# Minibinder mutations against a Ligilactobacillus BS ykrK family protein

The target was a BS ykrK family protein from Ligilactobacillus.

Target sequence: MDTVMLANWLKNFQAPNLPTWEEFPDFELYMDQLVSLGNRYLDNLTDSPITSSMVNSYVKKGLMARPIKKKYQPEHIAELIVISLLKNVYSLEIIKKSIREVIAQSSVKEAYNHFASVFNSTLIQVRQQEEKILQVDAGDSVINFTVQFAVRAVIYKLISSRLIELQHQQHQHE

Starting binder, the first template: EEFTEEDVERYRRASGLEELQREHRENGGSDDDDGFGAYTPEETREFYRKMFENNQRQRRRRQ

All structures and binding effects described here were predicted computationally, and none was measured in an experiment.

## Gly35Ser/Phe36Ser/Met51Ile/Asn54Leu

In the binder's loop, Gly35 shared a backbone hydrogen bond with target Met31, and Phe36 lay against target Met31, Asp32 and Ser52. Binder Met51 and Asn54, in helix 3, had no steady contacts. Predicted affinity fell. The variant could not be placed reliably, so loss of the Phe36 ring is only a possible cause.

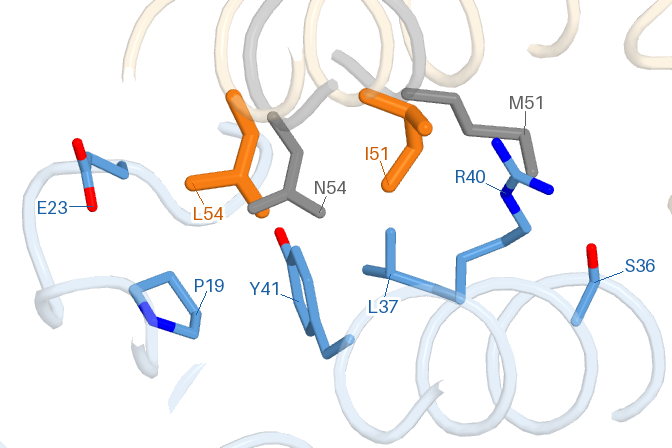
Asn54Leu and Met51Ile overlaid on the template's pose near target Glu23, Leu37 and Tyr41, with old side chains gray, new ones orange and target residues blue. These views use one predicted model apiece and draw its polar contacts as dashes; the text follows the consensus of the predictions, so the two can differ.

## Asp34Leu/Glu43Leu/Lys50His/Gln58Met

Binder loop residue Asp34 grazed target Met31 and Lys70, while the three helix 3 residues made no lasting contact. The combination lowered predicted affinity. No dependable binding pose emerged, and the old contacts did not explain why.

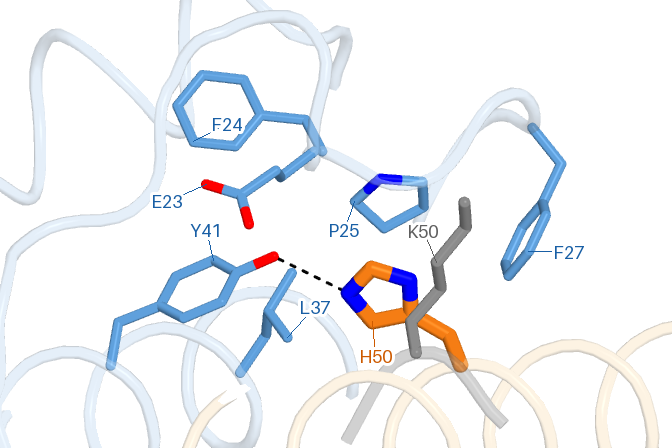
Lys50His with target Phe24, Pro25 and Phe27.

## Phe52Trp

Phe52, in binder helix 3, had no stable contact with the target. With tryptophan there, predicted affinity rose, and this variant became the template. Trp52 had no stable contact either, leaving the gain unexplained.

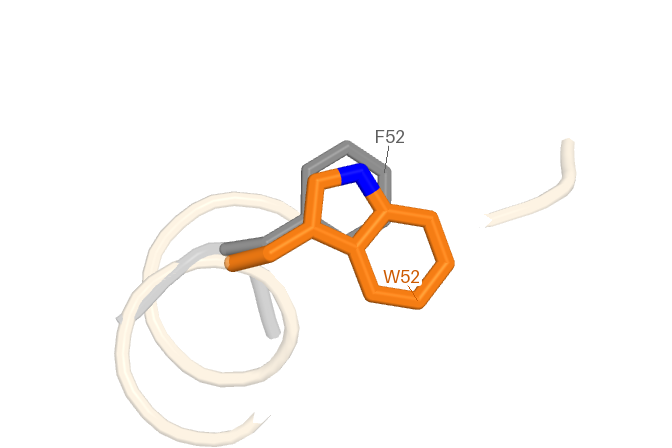
Phe52Trp, with no target residue close enough to draw.

## Tyr39Ile

Tyr39, in the binder loop, rested against target Tyr30, Asp32 and Gln33 and hydrogen-bonded to that aspartate. Predicted affinity fell on its replacement. Ile39 kept none of these contacts, probably because isoleucine is shorter and has no polar group.

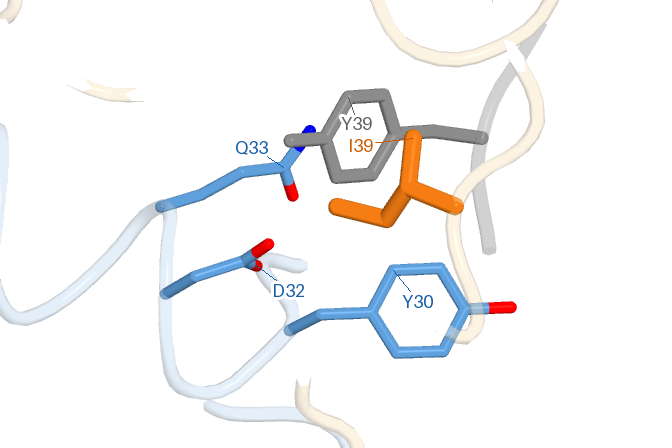
Tyr39Ile beside target Tyr30, Asp32 and Gln33.

## Ser15Tyr/Asp32Val

Both binder residues made hydrogen bonds through their backbones, Ser15 in helix 1 to target Ser36 and Asp32 in the loop to target Lys70. Predicted affinity rose, and both mutations were carried forward.

Tyr15 kept the backbone bond and added packing against target Leu37 and Arg40, whereas Val32 only brushed target Lys70. Binder Gly35 gained a backbone bond with target Asp32, and binder Leu17 left target Ser36. An aromatic ring suits leucine and the long arginine side chain, making Tyr15 the likelier contributor, though it was not tested alone.

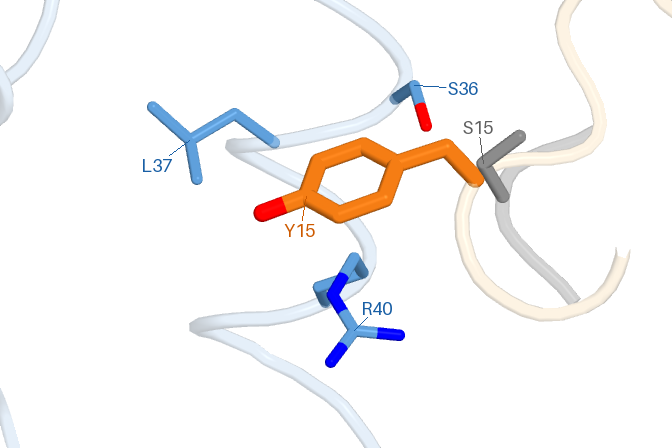
Ser15Tyr with target Ser36, Leu37 and Arg40.

## Tyr15Phe/Tyr39His/Trp52Phe/Asn54His

Binder Tyr15 and Tyr39 held the contacts described above, Trp52 had none, and Asn54 now hydrogen-bonded to the backbone of target Glu23. Together the mutations lowered predicted affinity.

Phe15 preserved its position's contacts, and His54 added packing against target Glu23 and Pro25. His39 still bonded to target Asp32 but packed only against target Tyr30. Reduced loop packing, reversal of the helpful Phe52Trp, or both may have been responsible.

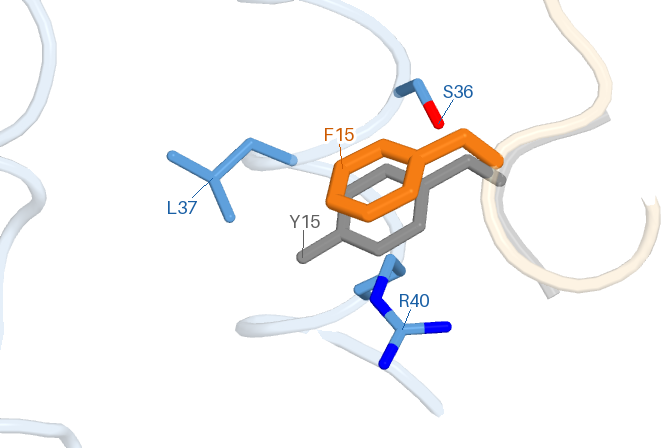
Tyr15Phe beside target Ser36, Leu37 and Arg40.

## Tyr15Phe/Phe36Asp/Tyr39His/Lys50Asn

This variant changed three aromatic binder residues at the interface, along with Lys50, which now leaned on target Phe27. Predicted affinity fell sharply, and no reliable pose was found. Phe36Asp is a plausible culprit, since it put a negative charge where a ring had met target Met31 and the acidic Asp32.

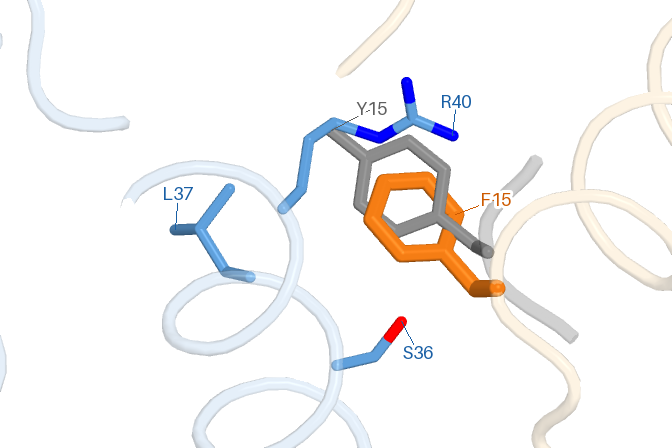
Tyr15Phe and target residues Ser36, Leu37 and Arg40.

## Gln21His/Gly29Tyr

Gln21, in binder helix 2, hydrogen-bonded to target Asp32, while Gly29 in the binder loop had no regular partner. A large fall in predicted affinity followed.

His21 kept the bond and packed against the aspartate, and Tyr29 found no steady contact. Among other shifts, backbone bonds from binder Asp33 to target Lys70 and from binder Gly35 to target Asp32 disappeared, although binder Val32 gained one to target Lys70. Either mutation may have distorted the loop.

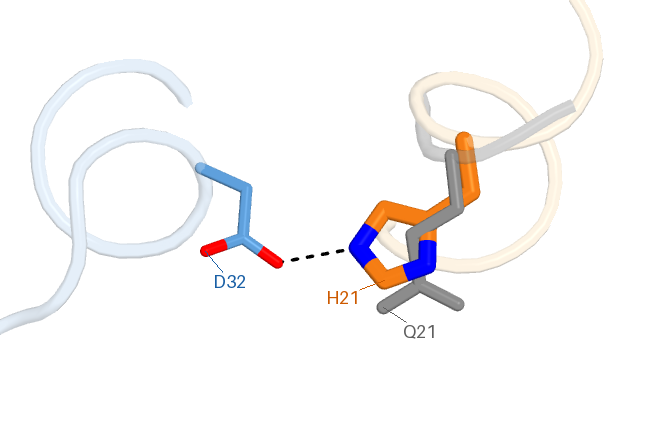
Gln21His next to target Asp32.

## Ala38Phe/Tyr39Asn/Lys50Phe/Gln58Lys

Binder Ala38 and Tyr39 both touched target Tyr30, and binder Lys50 met target Phe27. Binder Gln58 lay against target Glu23 and bonded to the backbone of target Glu22. Predicted affinity fell steeply.

Both new phenylalanines retained their positions' partners, but Asn39 lost all the tyrosine's contacts and Lys58 lost the hydrogen bond. Those losses may have contributed, with the added rings reaching nothing new in return.

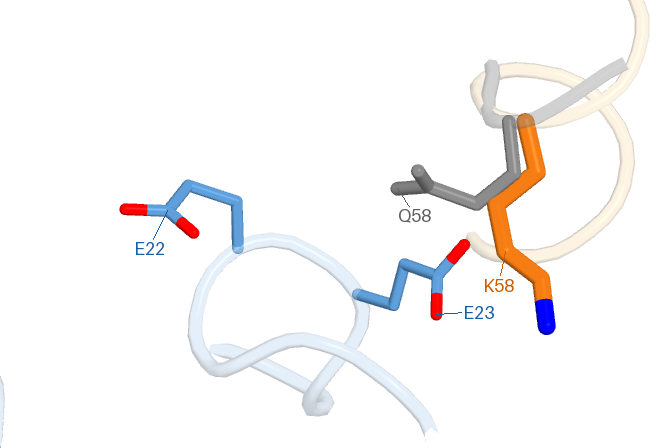
Gln58Lys with target Glu22 and Glu23.

## Ala14Gly/Tyr15Glu/Asp34Phe/Gly35Arg

In binder helix 1, the Ala14 backbone and Tyr15 ring both engaged target Arg40. In the loop, Asp34 skimmed target Met31, and Gly35 shared backbone bonds with target Met31 and Asp32. Predicted affinity fell far below the template's, and the pose was uncertain. Removing the ring, loosening the helix with glycine or crowding the loop could each have mattered.

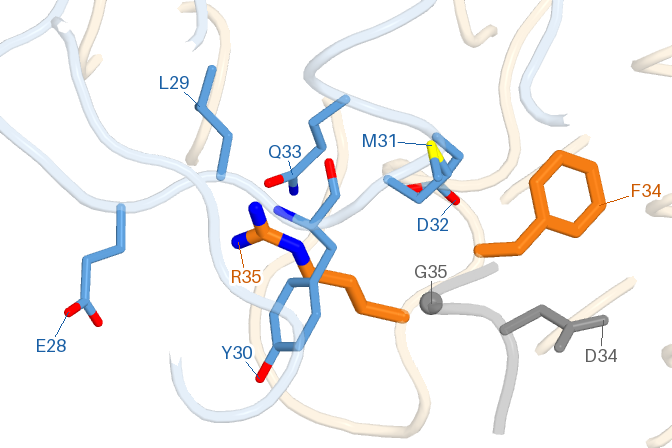
Gly35Arg and Asp34Phe overlaid on the template's pose near target Tyr30, Met31 and Asp32.

## Gly35Asn/Tyr39Thr/Thr44Tyr/Asn55Asp

Binder Gly35 and Tyr39 together contacted the target from Tyr30 to Gln33, while Thr44 and Asn55 in binder helix 3 lacked steady partners. Predicted affinity rose, and all four mutations entered the template.

Asn35 packed against target Tyr30 and Lys70, and the backbone bonds with target Met31 and Asp32 passed to binder Phe36. Target Asp32 also gained packing from binder Leu20 and a light touch from Tyr44, but lost its bond to binder Gly37. Thr39 and Asp55 made no lasting contact. The rearranged loop may have compensated for losing Tyr39, though no single mutation can be credited.

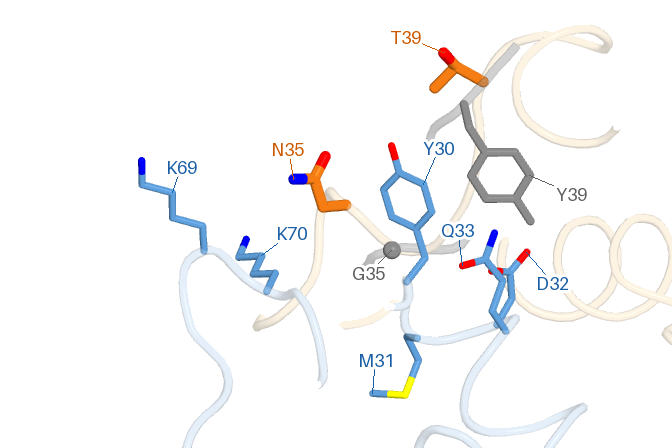
Gly35Asn and Tyr39Thr with target Tyr30, Met31, Asp32 and Lys70.

## Asn35Met

Binder Asn35 sat against target Tyr30 and Lys70. Methionine brought a large fall in predicted affinity. Met35 took over backbone bonding with target Met31 and Asp32 and packed against the former, while binder Phe36 lost both its bond and its packing with target Met31. Methionine seems to have displaced its neighbor from a favorable site.

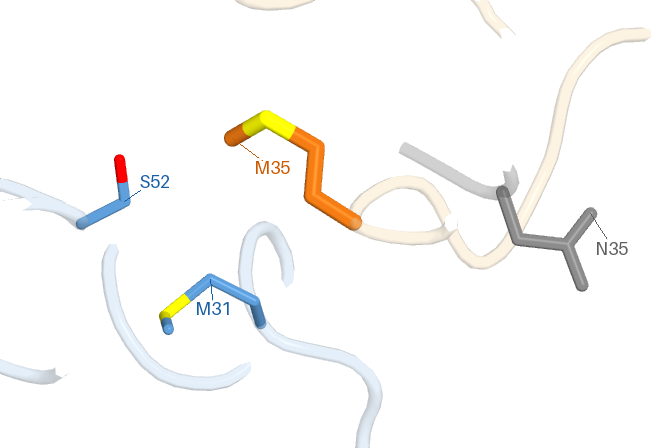
Asn35Met near target Met31 and Ser52, with the template overlaid on the variant's pose.

## Val32Leu/Phe47Tyr

Binder Val32 had no steady contact by now, whereas Phe47 in helix 3 nestled against target Phe27, Leu29 and Gln33. Predicted affinity fell greatly. Tyr47 lost target Leu29, and Leu32 only grazed target Lys70. A new salt bridge from binder Arg57 to target Asp26 did not make up the difference. The added hydroxyl may suit this largely nonpolar patch poorly, but its effect was not isolated.

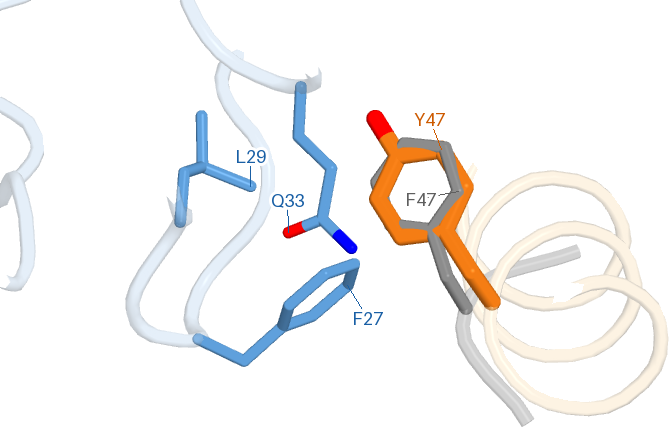
Phe47Tyr with target Phe27, Leu29 and Gln33.

## Glu43Gln

Glu43, in binder helix 3, made only glancing contact with target Tyr30. Removing its charge lowered predicted affinity. Gln43 had no steady partner, and binder Phe36 lost both backbone bonds as binder Asn35 and Gly37 each gained one. The cost may therefore have been indirect, through a shifted loop.

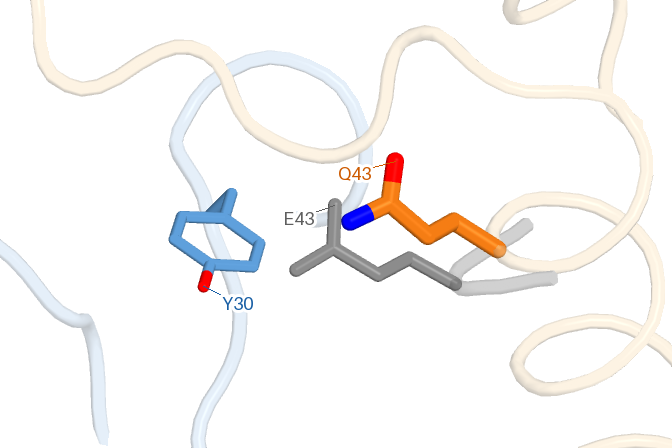
Glu43Gln beside target Tyr30.

## Phe36Asp/Asn54His

Binder Phe36 held target Met31 and Asp32 through both ring and backbone, and binder Asn54 bonded to target Glu23. The fall in predicted affinity was large.

Asp36 merely brushed target Met31, Asn56 and Lys70, although binder Thr39 gained bonds to target Asp32 and Gln33. His54 kept its bond and reached target Pro25, which suggests that trading the ring for a charge was the main cost.

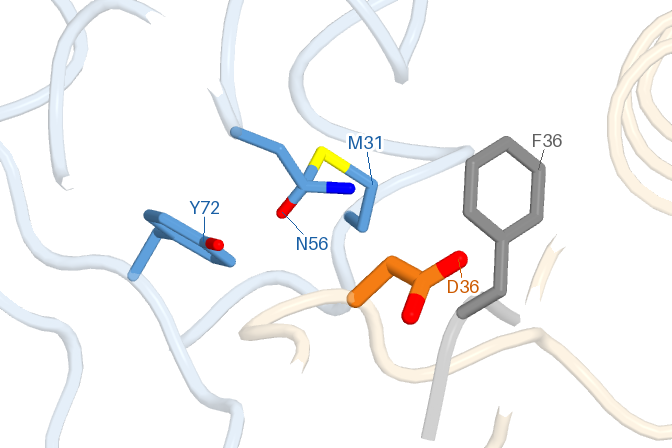
Phe36Asp near target Met31, Asn56 and Tyr72, with the template overlaid on the variant's pose.

## Leu20Lys/Phe47Leu/Asn54Phe/Gln58His

Leu20, in binder helix 2, packed against target Asp32, Val35 and Ser36. Binder Phe47 covered the target's Phe27 patch, and binder Asn54 and Gln58 met target Glu23. Predicted affinity fell sharply, with no trustworthy pose. Charging one nonpolar contact while shrinking another is a possible explanation.

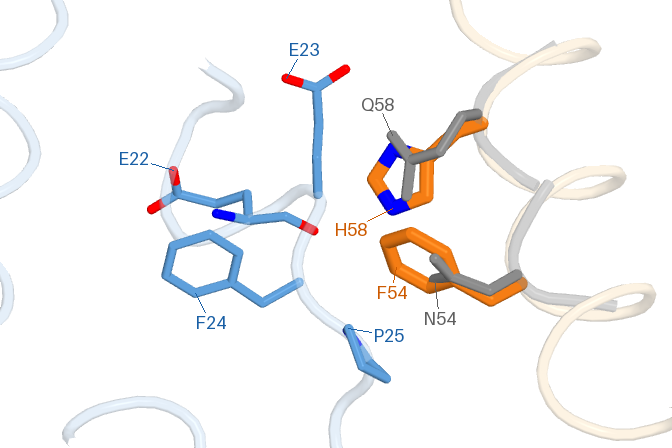
Asn54Phe and Gln58His overlaid on the template's pose near target Glu22, Glu23 and Pro25.

## Ser15Tyr/Asp32Val/Gly35Asn/Tyr39Thr/Thr44Tyr/Phe52Trp/Asn55Asp

The best design overall combined these retained mutations. Its predicted affinity was far above the starting binder's, and its interface was modelled with confidence.

Final sequence: EEFTEEDVERYRRAYGLEELQREHRENGGSDVDDNFGATTPEEYREFYRKMWENDQRQRRRRQ

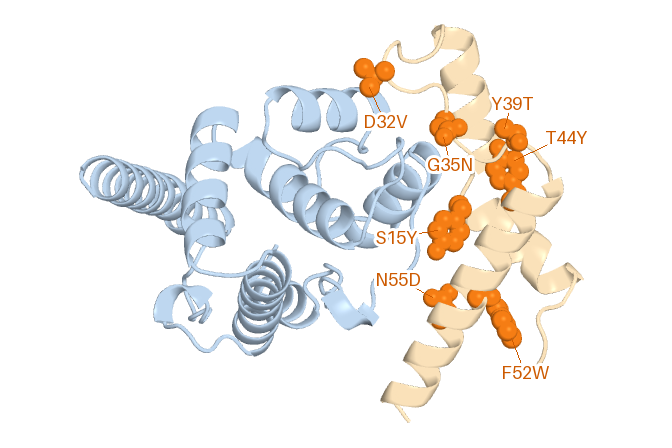
The final complex, with the target pale blue, the binder pale orange and side chains changed from the start as orange spheres.

## What the predictions favor

The predictions favored aromatic side chains at three binder positions: Tyr15 against target Leu37 and Arg40, Phe36 against target Met31, Asp32 and Ser52, and Phe47 against target Phe27, Leu29 and Gln33. Nonpolar binder Leu17 and Leu20 covered the target helix from Asp32 to Ser36. Along binder helix 3, the long side chains of Lys50 and Met51 met target Phe27, while polar Asn54, Gln58 and salt-bridging Arg62 engaged target Glu23. Binder Trp52 was preferred to phenylalanine despite lacking steady contact.

The favored binder loop had asparagine at 35 and paired the Phe36 backbone with target Met31 and Asp32. Tyr39 was replaced with a net gain only in the variant that produced this arrangement. Binder changes to avoid were Asn35Met, Glu43Gln and, in the original loop, Tyr39Ile. Small polar or acidic residues at 36, tyrosine or leucine at 47, and Gln21His/Gly29Tyr were also disfavored, though that evidence came only from combined mutations.